# Mutating an antibody Fv against a cyanobacterial acetyltransferase

The target is a GNAT-family acetyltransferase from Crocosphaera watsonii, a Syn7942_2240 homolog, possibly just one domain of it. The site spans two helices and neighbouring loops and strands, and is rich in acidic residues, amides and lysines.

Target sequence: MCYEIVEQFNAAQIEDLCELYKLSWWGDDRQIPDIKIMLDNSDINLGICEKKSQKLVGFTRVLTDYIYRATIYVIIN

Starting Fv: VH: QVQLQQSGPRLVRPSQTLSLTCAISGDSINSGYPEWSWIRQSPSRGLEWLGRTWVRSKWNNDYAVSVKSRITVNPDTSRNQFTLQLNSVTPEDTALYYCARTGDGGDRILNIFAYWGQGTLVTVSS VL: QSALTQPASVSGSPGQSITISCTGTSSAVKKLKKVSWYQQHPDKAPKVLLYEDSKRPSGVSSRFSGSKSGNTASLTISGLQAEDQADYHCSSQLSTSEYVFGGGTKLTVL

Predicted complex (target, then binder):
Amino acid sequence: MCYEIVEQFNAAQIEDLCELYKLSWWGDDRQIPDIKIMLDNSDINLGICEKKSQKLVGFTRVLTDYIYRATIYVIIN
Amino acid sequence: QVQLQQSGPRLVRPSQTLSLTCAISGDSINSGYPEWSWIRQSPSRGLEWLGRTWVRSKWNNDYAVSVKSRITVNPDTSRNQFTLQLNSVTPEDTALYYCARTGDGGDRILNIFAYWGQGTLVTVSS
Amino acid sequence: QSALTQPASVSGSPGQSITISCTGTSSAVKKLKKVSWYQQHPDKAPKVLLYEDSKRPSGVSSRFSGSKSGNTASLTISGLQAEDQADYHCSSQLSTSEYVFGGGTKLTVL
Repeated sequence: MCYEIVEQFNAAQIEDLCELYKLSWWGDDRQIPDIKIMLDNSDINLGICEKKSQKLVGFTRVLTDYIYRATIYVIIN
Repeated sequence: QVQLQQSGPRLVRPSQTLSLTCAISGDSINSGYPEWSWIRQSPSRGLEWLGRTWVRSKWNNDYAVSVKSRITVNPDTSRNQFTLQLNSVTPEDTALYYCARTGDGGDRILNIFAYWGQGTLVTVSS
Repeated sequence: QSALTQPASVSGSPGQSITISCTGTSSAVKKLKKVSWYQQHPDKAPKVLLYEDSKRPSGVSSRFSGSKSGNTASLTISGLQAEDQADYHCSSQLSTSEYVFGGGTKLTVL
């Protein structure tokens, strides 16, 4: 099983991300439009994809001022 | 090997609807991760991405803001093809139209247009 | 006018290096996302040269290299050859829902 890291997601992978949030233990019900806004306004987006299927199975984002602080959010399946 | 074959009329009169078809071989339109786009090219505007369709749980569309009010991109899974409809055309819509598919992830290039049709020059003129 | 600005033309002699810029302009491009470069010969569809700013697909010569700094991406062609005479287009996403191309650059090899 091979995985790769991606820094941008296509439309199908954004749907995979929506599913990751829905299956999270805190029950995050983010909708696709909000996820797009979130991605566009995060400073760093990293995804983990299955290499053959291209399915997004892990995600992290970083909000930072690049000087003092960074906040890291992680979801993995 | 993935191939995209375009068809459709080359002359359209102003105010009418421009319709083009892109037939796919070597891949299925509903394979799930590729995106299926229309892109046009003119001397005055260069390359312009017009819109895409893709499928996961259902078929979806995204369209360029500049044409969003006039464009429809439709998949046809039974014929393994997708179409462009651009309503209310003017001479400004004269261009060489391409269909394109994004990469399949072999080189981790899902957000680039790896496969292109042969192009269809459409003239909008009285 | 595109949200990505390229010079209309550049020229060079065989063996030289040339650089083509692609700059995100206006409020529509706050932070230039990953950039791709396409080569287009006359009467042919574009062909991908670089993706994710600097990565080359299999089969693309190492004479093609790319970089990005701030809101400007650059394509550099070293060891210029006659077959490099073509149009070059940059592309990026304005958002997760919209792609954009630069206006294109005509490269002439003298």

All structures and binding effects here are computed estimates that await experimental testing. Numbering is sequential along each chain; binder residues are marked heavy or light, and unmarked residues belong to the target.

Initially, heavy Y33, W54 and R56 sit against the helix from A11 to D16, while heavy CDR3 reaches E4, N10 and Q54. The light chain covers E7, Q8 and the stretch from K36 to D43. Each mutant is built on and compared with the reference, the best design so far.

## Heavy R56H, D104G, D107E and light T96Y

These mutations are predicted to make the Fv bind better, and the mutant becomes the reference. Heavy H56, in CDR2, trades a salt bridge with D16 for hydrogen bonds to D16, E15 and the A12 backbone. Light Y96, in CDR3, extends its packing from I14 and L39 to K36. The heavy E107 backbone bonds to Q54, while heavy G104 has no stable contact. The credit cannot be divided from this mutant alone.

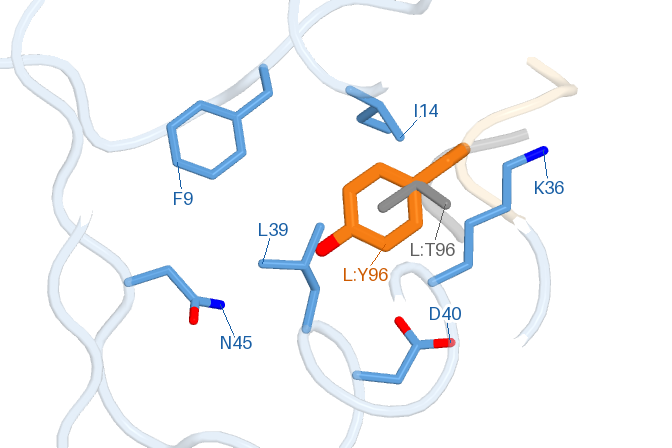
Light T96Y, with the old side chain gray, the new one orange and target residues including I14, K36 and L39 blue. Dashes in these pictures mark polar contacts in a single prediction; some don't hold up in repeat predictions, and the text doesn't count them.

## Light K34Y

Per the model, binding after light K34Y moves downward from the reference. The CDR1 tyrosine still lies against Q8, but the salt bridge to E7 disappears. A neutral ring is probably a poor substitute for a positive charge beside this carboxylate.

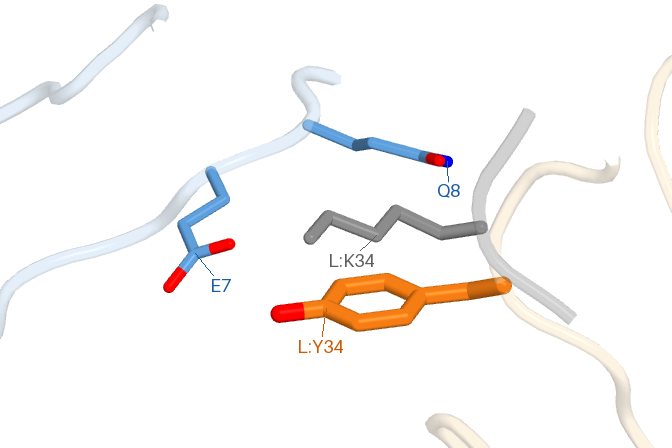
Light K34Y beside target E7 and Q8.

## Heavy Y33R, S57G and light Y96R

With these mutations, the computed interaction is strongly disfavoured. No reliable pose emerges, so only the old contacts can guide us. Heavy Y33 lies across A12, Q13, D16 and S53 to K55, light Y96 covers I14, K36 and L39, and heavy S57 merely grazes E15. Replacing both rings with flexible, charged side chains plausibly undoes that packing.

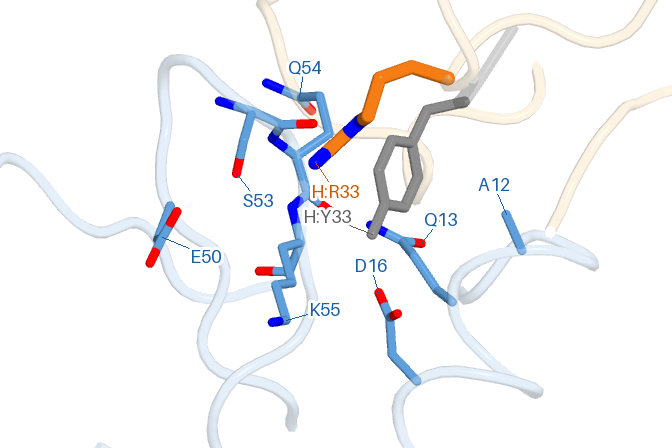
Heavy Y33R laid onto the reference pose, near target Q13, D16, Q54 and K55.

## Heavy Y33Q, light K34G and E52K

Basically, this set pushes predicted binding far downward, leaving no trustworthy pose. Light E52K might be expected to relieve repulsion from E7, but the mutant also removes the heavy Y33 ring and the light K34 charge that pairs with E7. Either loss could outweigh that relief.

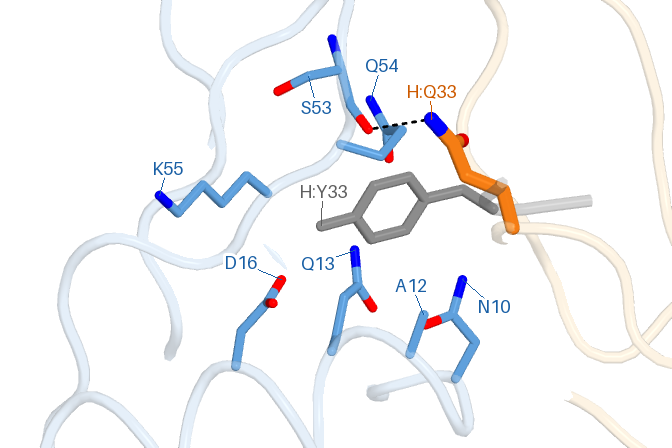
Heavy Y33Q among target A12, Q13, D16 and Q54.

## Heavy L110I, I112T and light S95N

Together these make the Fv bind better in the model, and all are carried forward. In CDR3, the beta-branched heavy I110 rests on Q8, F9 and N10, where leucine meets N10, Q13 and Q54. Heavy N111 and light E52 gain hydrogen bonds to Q8, and light E52 no longer crowds E7, although light K55 loses its salt bridge there. Heavy T112 and light N95 make no lasting contact. A better fit around Q8 may explain the gain.

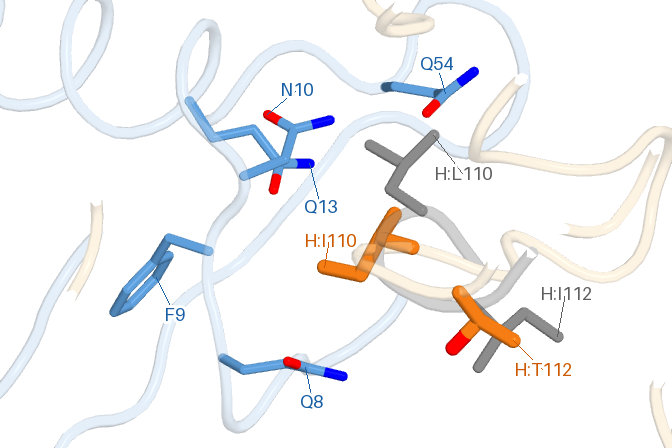
Heavy L110I and I112T with target Q8, F9, N10 and Q54.

## Heavy N60H, R108Y, I110T and light K33G

Modelled binding after these mutations falls far below the reference, and the pose is uncertain. They remove the charges that pair heavy R108 with E4 and light K33 with D40, and shrink the hydrophobic heavy I110. Heavy N60 only brushes E15, making it a less obvious suspect.

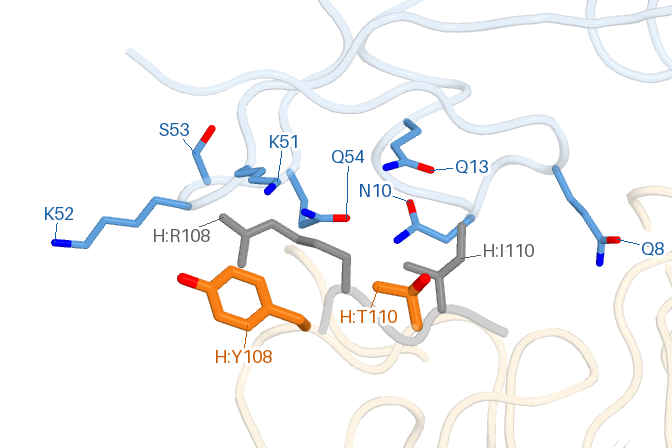
Heavy I110T and R108Y with target Q8, N10, K51 and Q54.

## Heavy P34K

Under heavy P34K, the interaction is predicted to be favoured, giving a new reference. Neither residue at this CDR1 position holds onto the target, and neighbouring heavy Y33 actually loses its backbone bond to N10. The contacts do not explain the gain; perhaps removing proline relaxes the loop.

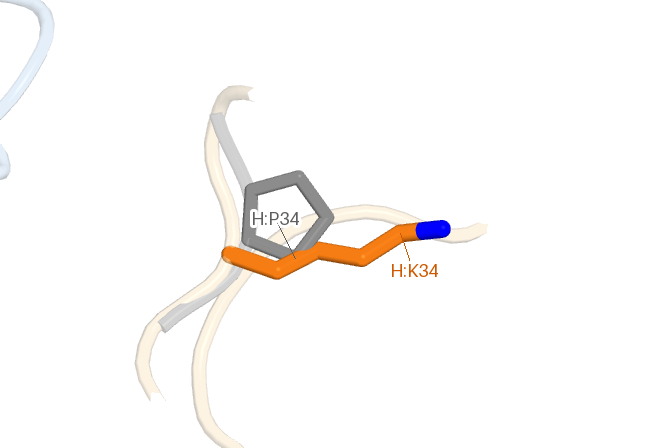
Heavy P34K, with no target residue close enough to draw.

## Heavy Y33K, G104E and I110N

This combination pushes computed binding sharply downward. The pose shifts: heavy K33 pairs with E15 in place of the tyrosine's broad packing, heavy N110 retains only N10, and heavy E104 skims N10 to A12. Heavy W54 moves from A11 and E15 to I32 and K36. The new salt bridge apparently cannot repay the lost fit.

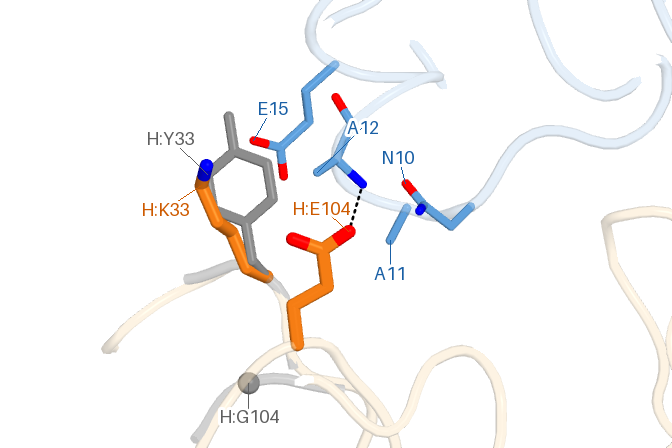
Heavy Y33K and G104E near target N10, A11, A12 and E15, with the old binder laid onto the new pose.

## Heavy Y33K, I110K and light E52M

These mutations are expected to make the Fv bind far worse. No convincing complex forms. Lysines replace the aromatic and aliphatic packing of heavy Y33 and I110, and methionine cannot reproduce the hydrogen bond from light E52 to Q8. Any of these could contribute.

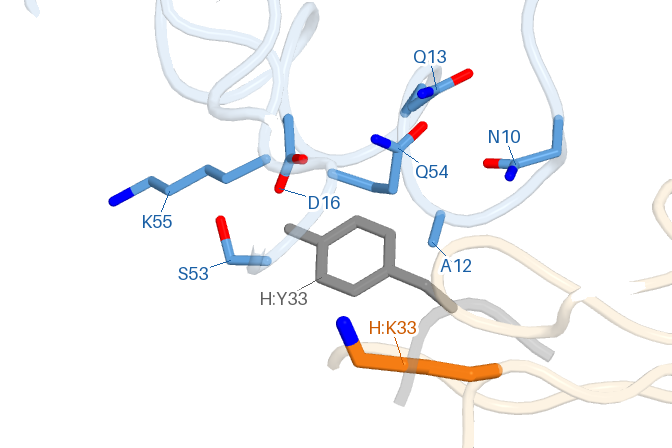
Heavy Y33K among target A12, Q13, D16 and K55.

## Light Y96T

Per the model, binding moves downward when light Y96T restores the original residue. Threonine still touches I14, K36 and L39 but misses D40, and a regained salt bridge from heavy D62 to K36 does not compensate. This isolates a benefit of tyrosine, probably its wider coverage of the helix.

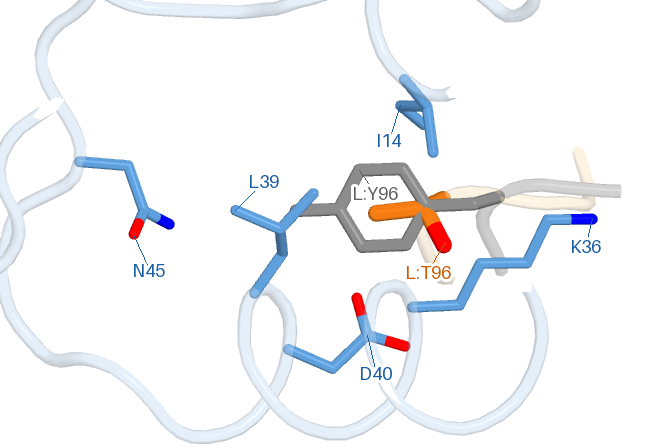
Light Y96T against target I14, K36, L39 and D40.

## Heavy H56L, N111Y, light K31L and S97W

In this mutant, the predicted interaction is heavily disfavoured. Heavy L56 keeps its packing but loses the hydrogen bonds to A12 and D16. Heavy Y111 bonds to the backbone of Q8 instead of F9, light L31 lets go of D43, and light W97 exchanges a bond to K36 for packing on P33 and K36. Hydrophobic bulk seems a poor trade for these polar contacts.

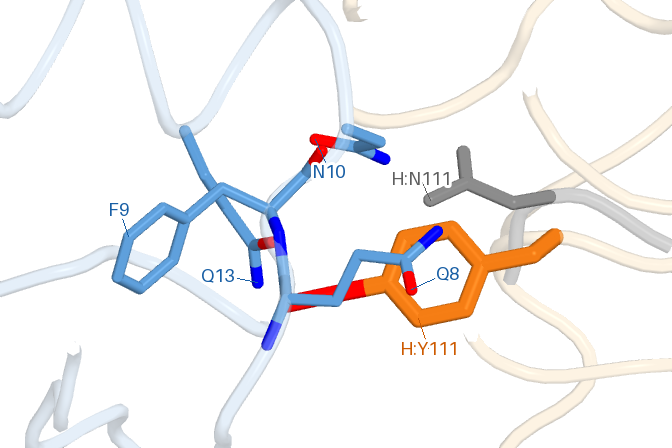
Heavy N111Y beside target Q8, F9 and N10.

## Heavy N111H, light K33N and K34T

Basically, these changes drive modelled binding steeply downward. Heavy H111 keeps the F9 backbone bond but not the one to Q8. Light N33 and T34 both touch Q8, while the lysines' salt bridges to D40 and E7 vanish. Lost charge pairing is a likely contributor.

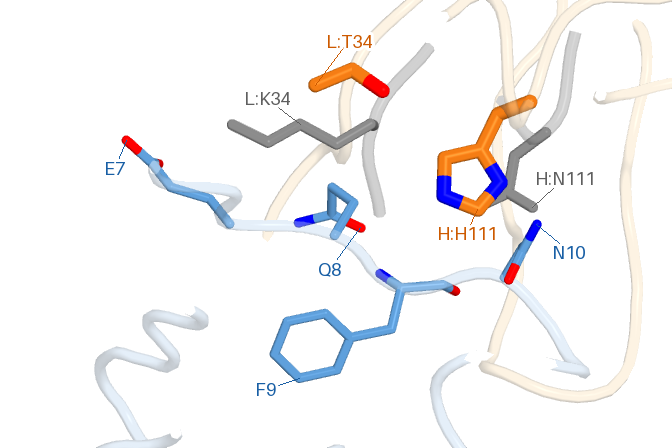
Heavy N111H and light K34T along target E7 to N10.

## Heavy N111D

Heavy N111D is predicted to make the Fv bind worse. Aspartate keeps a hydrogen bond to Q8 but loses the F9 backbone, and light E52 also releases Q8. Since the side chains are nearly the same shape, the missing amide donor or the added charge is probably responsible.

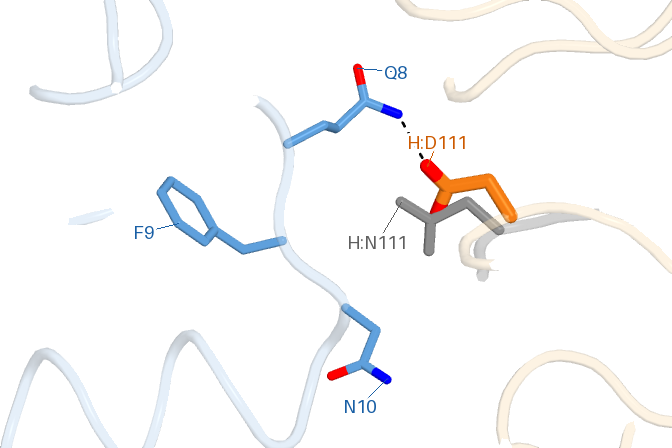
Heavy N111D with target Q8, F9 and N10.

## Heavy K34L

Computed binding after heavy K34L moves neither up nor down appreciably, so lysine stays. Neither side chain engages the target. That suggests the earlier gain comes from losing proline rather than adding charge.

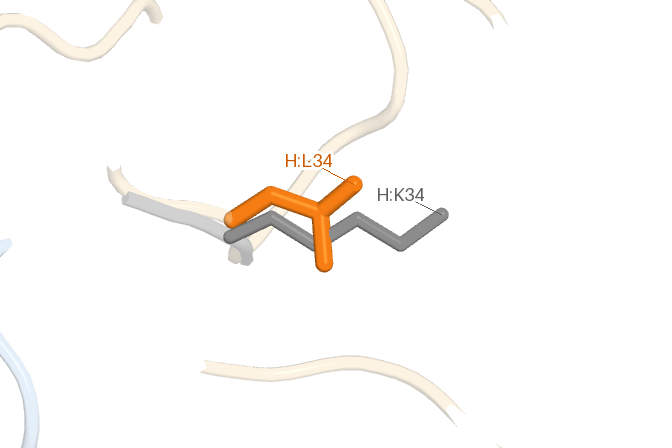
Heavy K34L, with no target residue within drawing range.

## Heavy N111T

Under heavy N111T, the modelled interaction is disfavoured. Threonine scarcely reaches Q8 and F9 and hydrogen-bonds to neither, while heavy I110 also leaves Q8. Taken with aspartate, this suggests the position needs both the reach and the amide of asparagine.

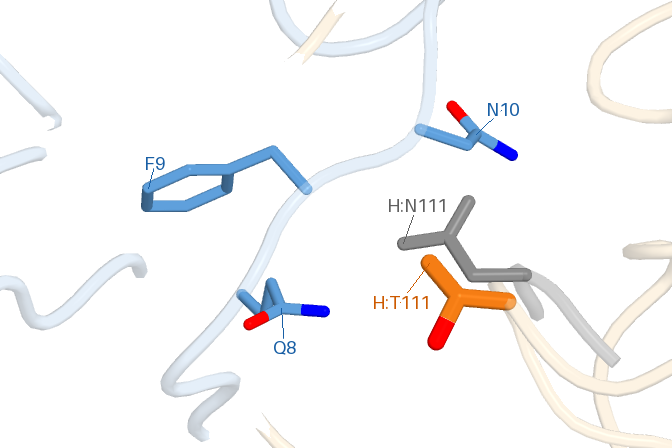
Heavy N111T near target Q8, F9 and N10.

## Heavy E35K, R108E and light S97A

These mutations push predicted binding far downward, with no dependable pose. In the reference, heavy E35 accepts a hydrogen bond from the A11 backbone, heavy R108 pairs with E4, and light S97 bonds to K36. Reversing both charges and deleting the hydroxyl presumably disrupts these pairings.

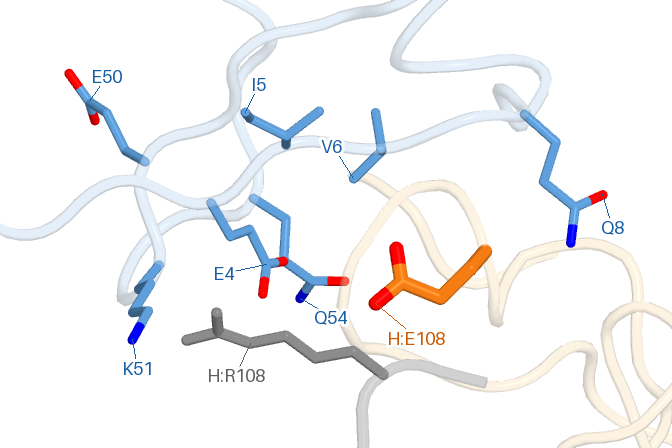
Heavy R108E laid onto the reference pose, near target E4, K51 and Q54.

## Light K33H

Light K33H makes the Fv bind about the same in the model, and the reference is retained. Histidine replaces the salt bridge to D40 with a hydrogen bond, so a polar partner may be enough here.

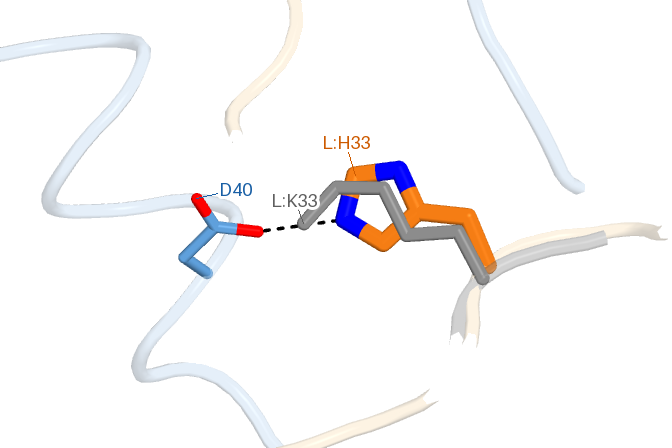
Light K33H opposite target D40.

## Heavy Y33G

Predicted binding after heavy Y33G moves downward, and tyrosine stays. Glycine makes a backbone bond to N10 but gives up the D16 hydrogen bond and all the ring's packing. The tyrosine probably matters because it spans the helix and the loop carrying Q54 and K55.

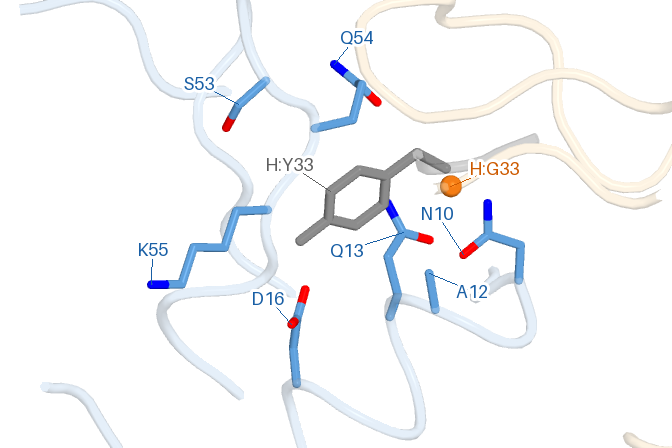
Heavy Y33G among target N10, Q13, D16 and Q54.

## The resulting Fv and what the target wants

The best design carries heavy P34K, R56H, D104G, D107E, L110I and I112T, with light S95N and T96Y. It is predicted to bind far better than the start, through a confidently modelled interface.

Final Fv: VH: QVQLQQSGPRLVRPSQTLSLTCAISGDSINSGYKEWSWIRQSPSRGLEWLGRTWVHSKWNNDYAVSVKSRITVNPDTSRNQFTLQLNSVTPEDTALYYCARTGGGGERIINTFAYWGQGTLVTVSS VL: QSALTQPASVSGSPGQSITISCTGTSSAVKKLKKVSWYQQHPDKAPKVLLYEDSKRPSGVSSRFSGSKSGNTASLTISGLQAEDQADYHCSSQLNYSEYVFGGGTKLTVL

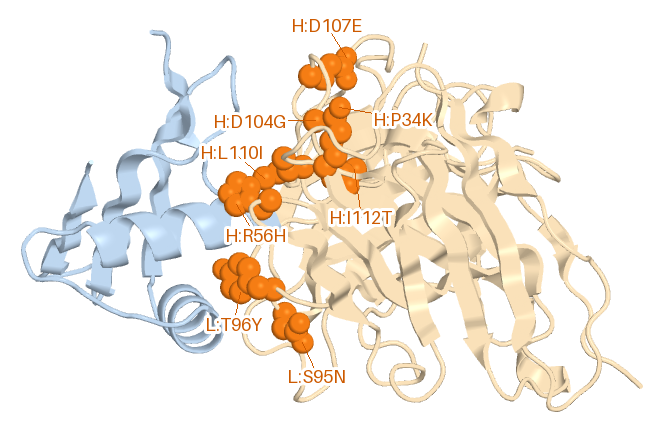
The final complex, with the target pale blue, the binder pale orange and side chains that differ from the start as orange spheres.

The predictions favour tyrosines at heavy 33 and light 96 for broad packing, asparagine at heavy 111 for Q8 and the F9 backbone, and lysine at light 34 for E7. Single mutants support each. Light 33 accepts lysine or histidine opposite D40, and heavy 34 does better with lysine or leucine than with proline.

Less certainly, because they change only in groups, the predictions favour hydrogen-bonding histidine at heavy 56, hydrophobic isoleucine at heavy 110, glutamate at heavy 35 for the A11 backbone and arginine at heavy 108 for E4. They argue against shrinking the tyrosines or swapping them for charged residues, reversing interface charges, and replacing polar partners with hydrophobic bulk.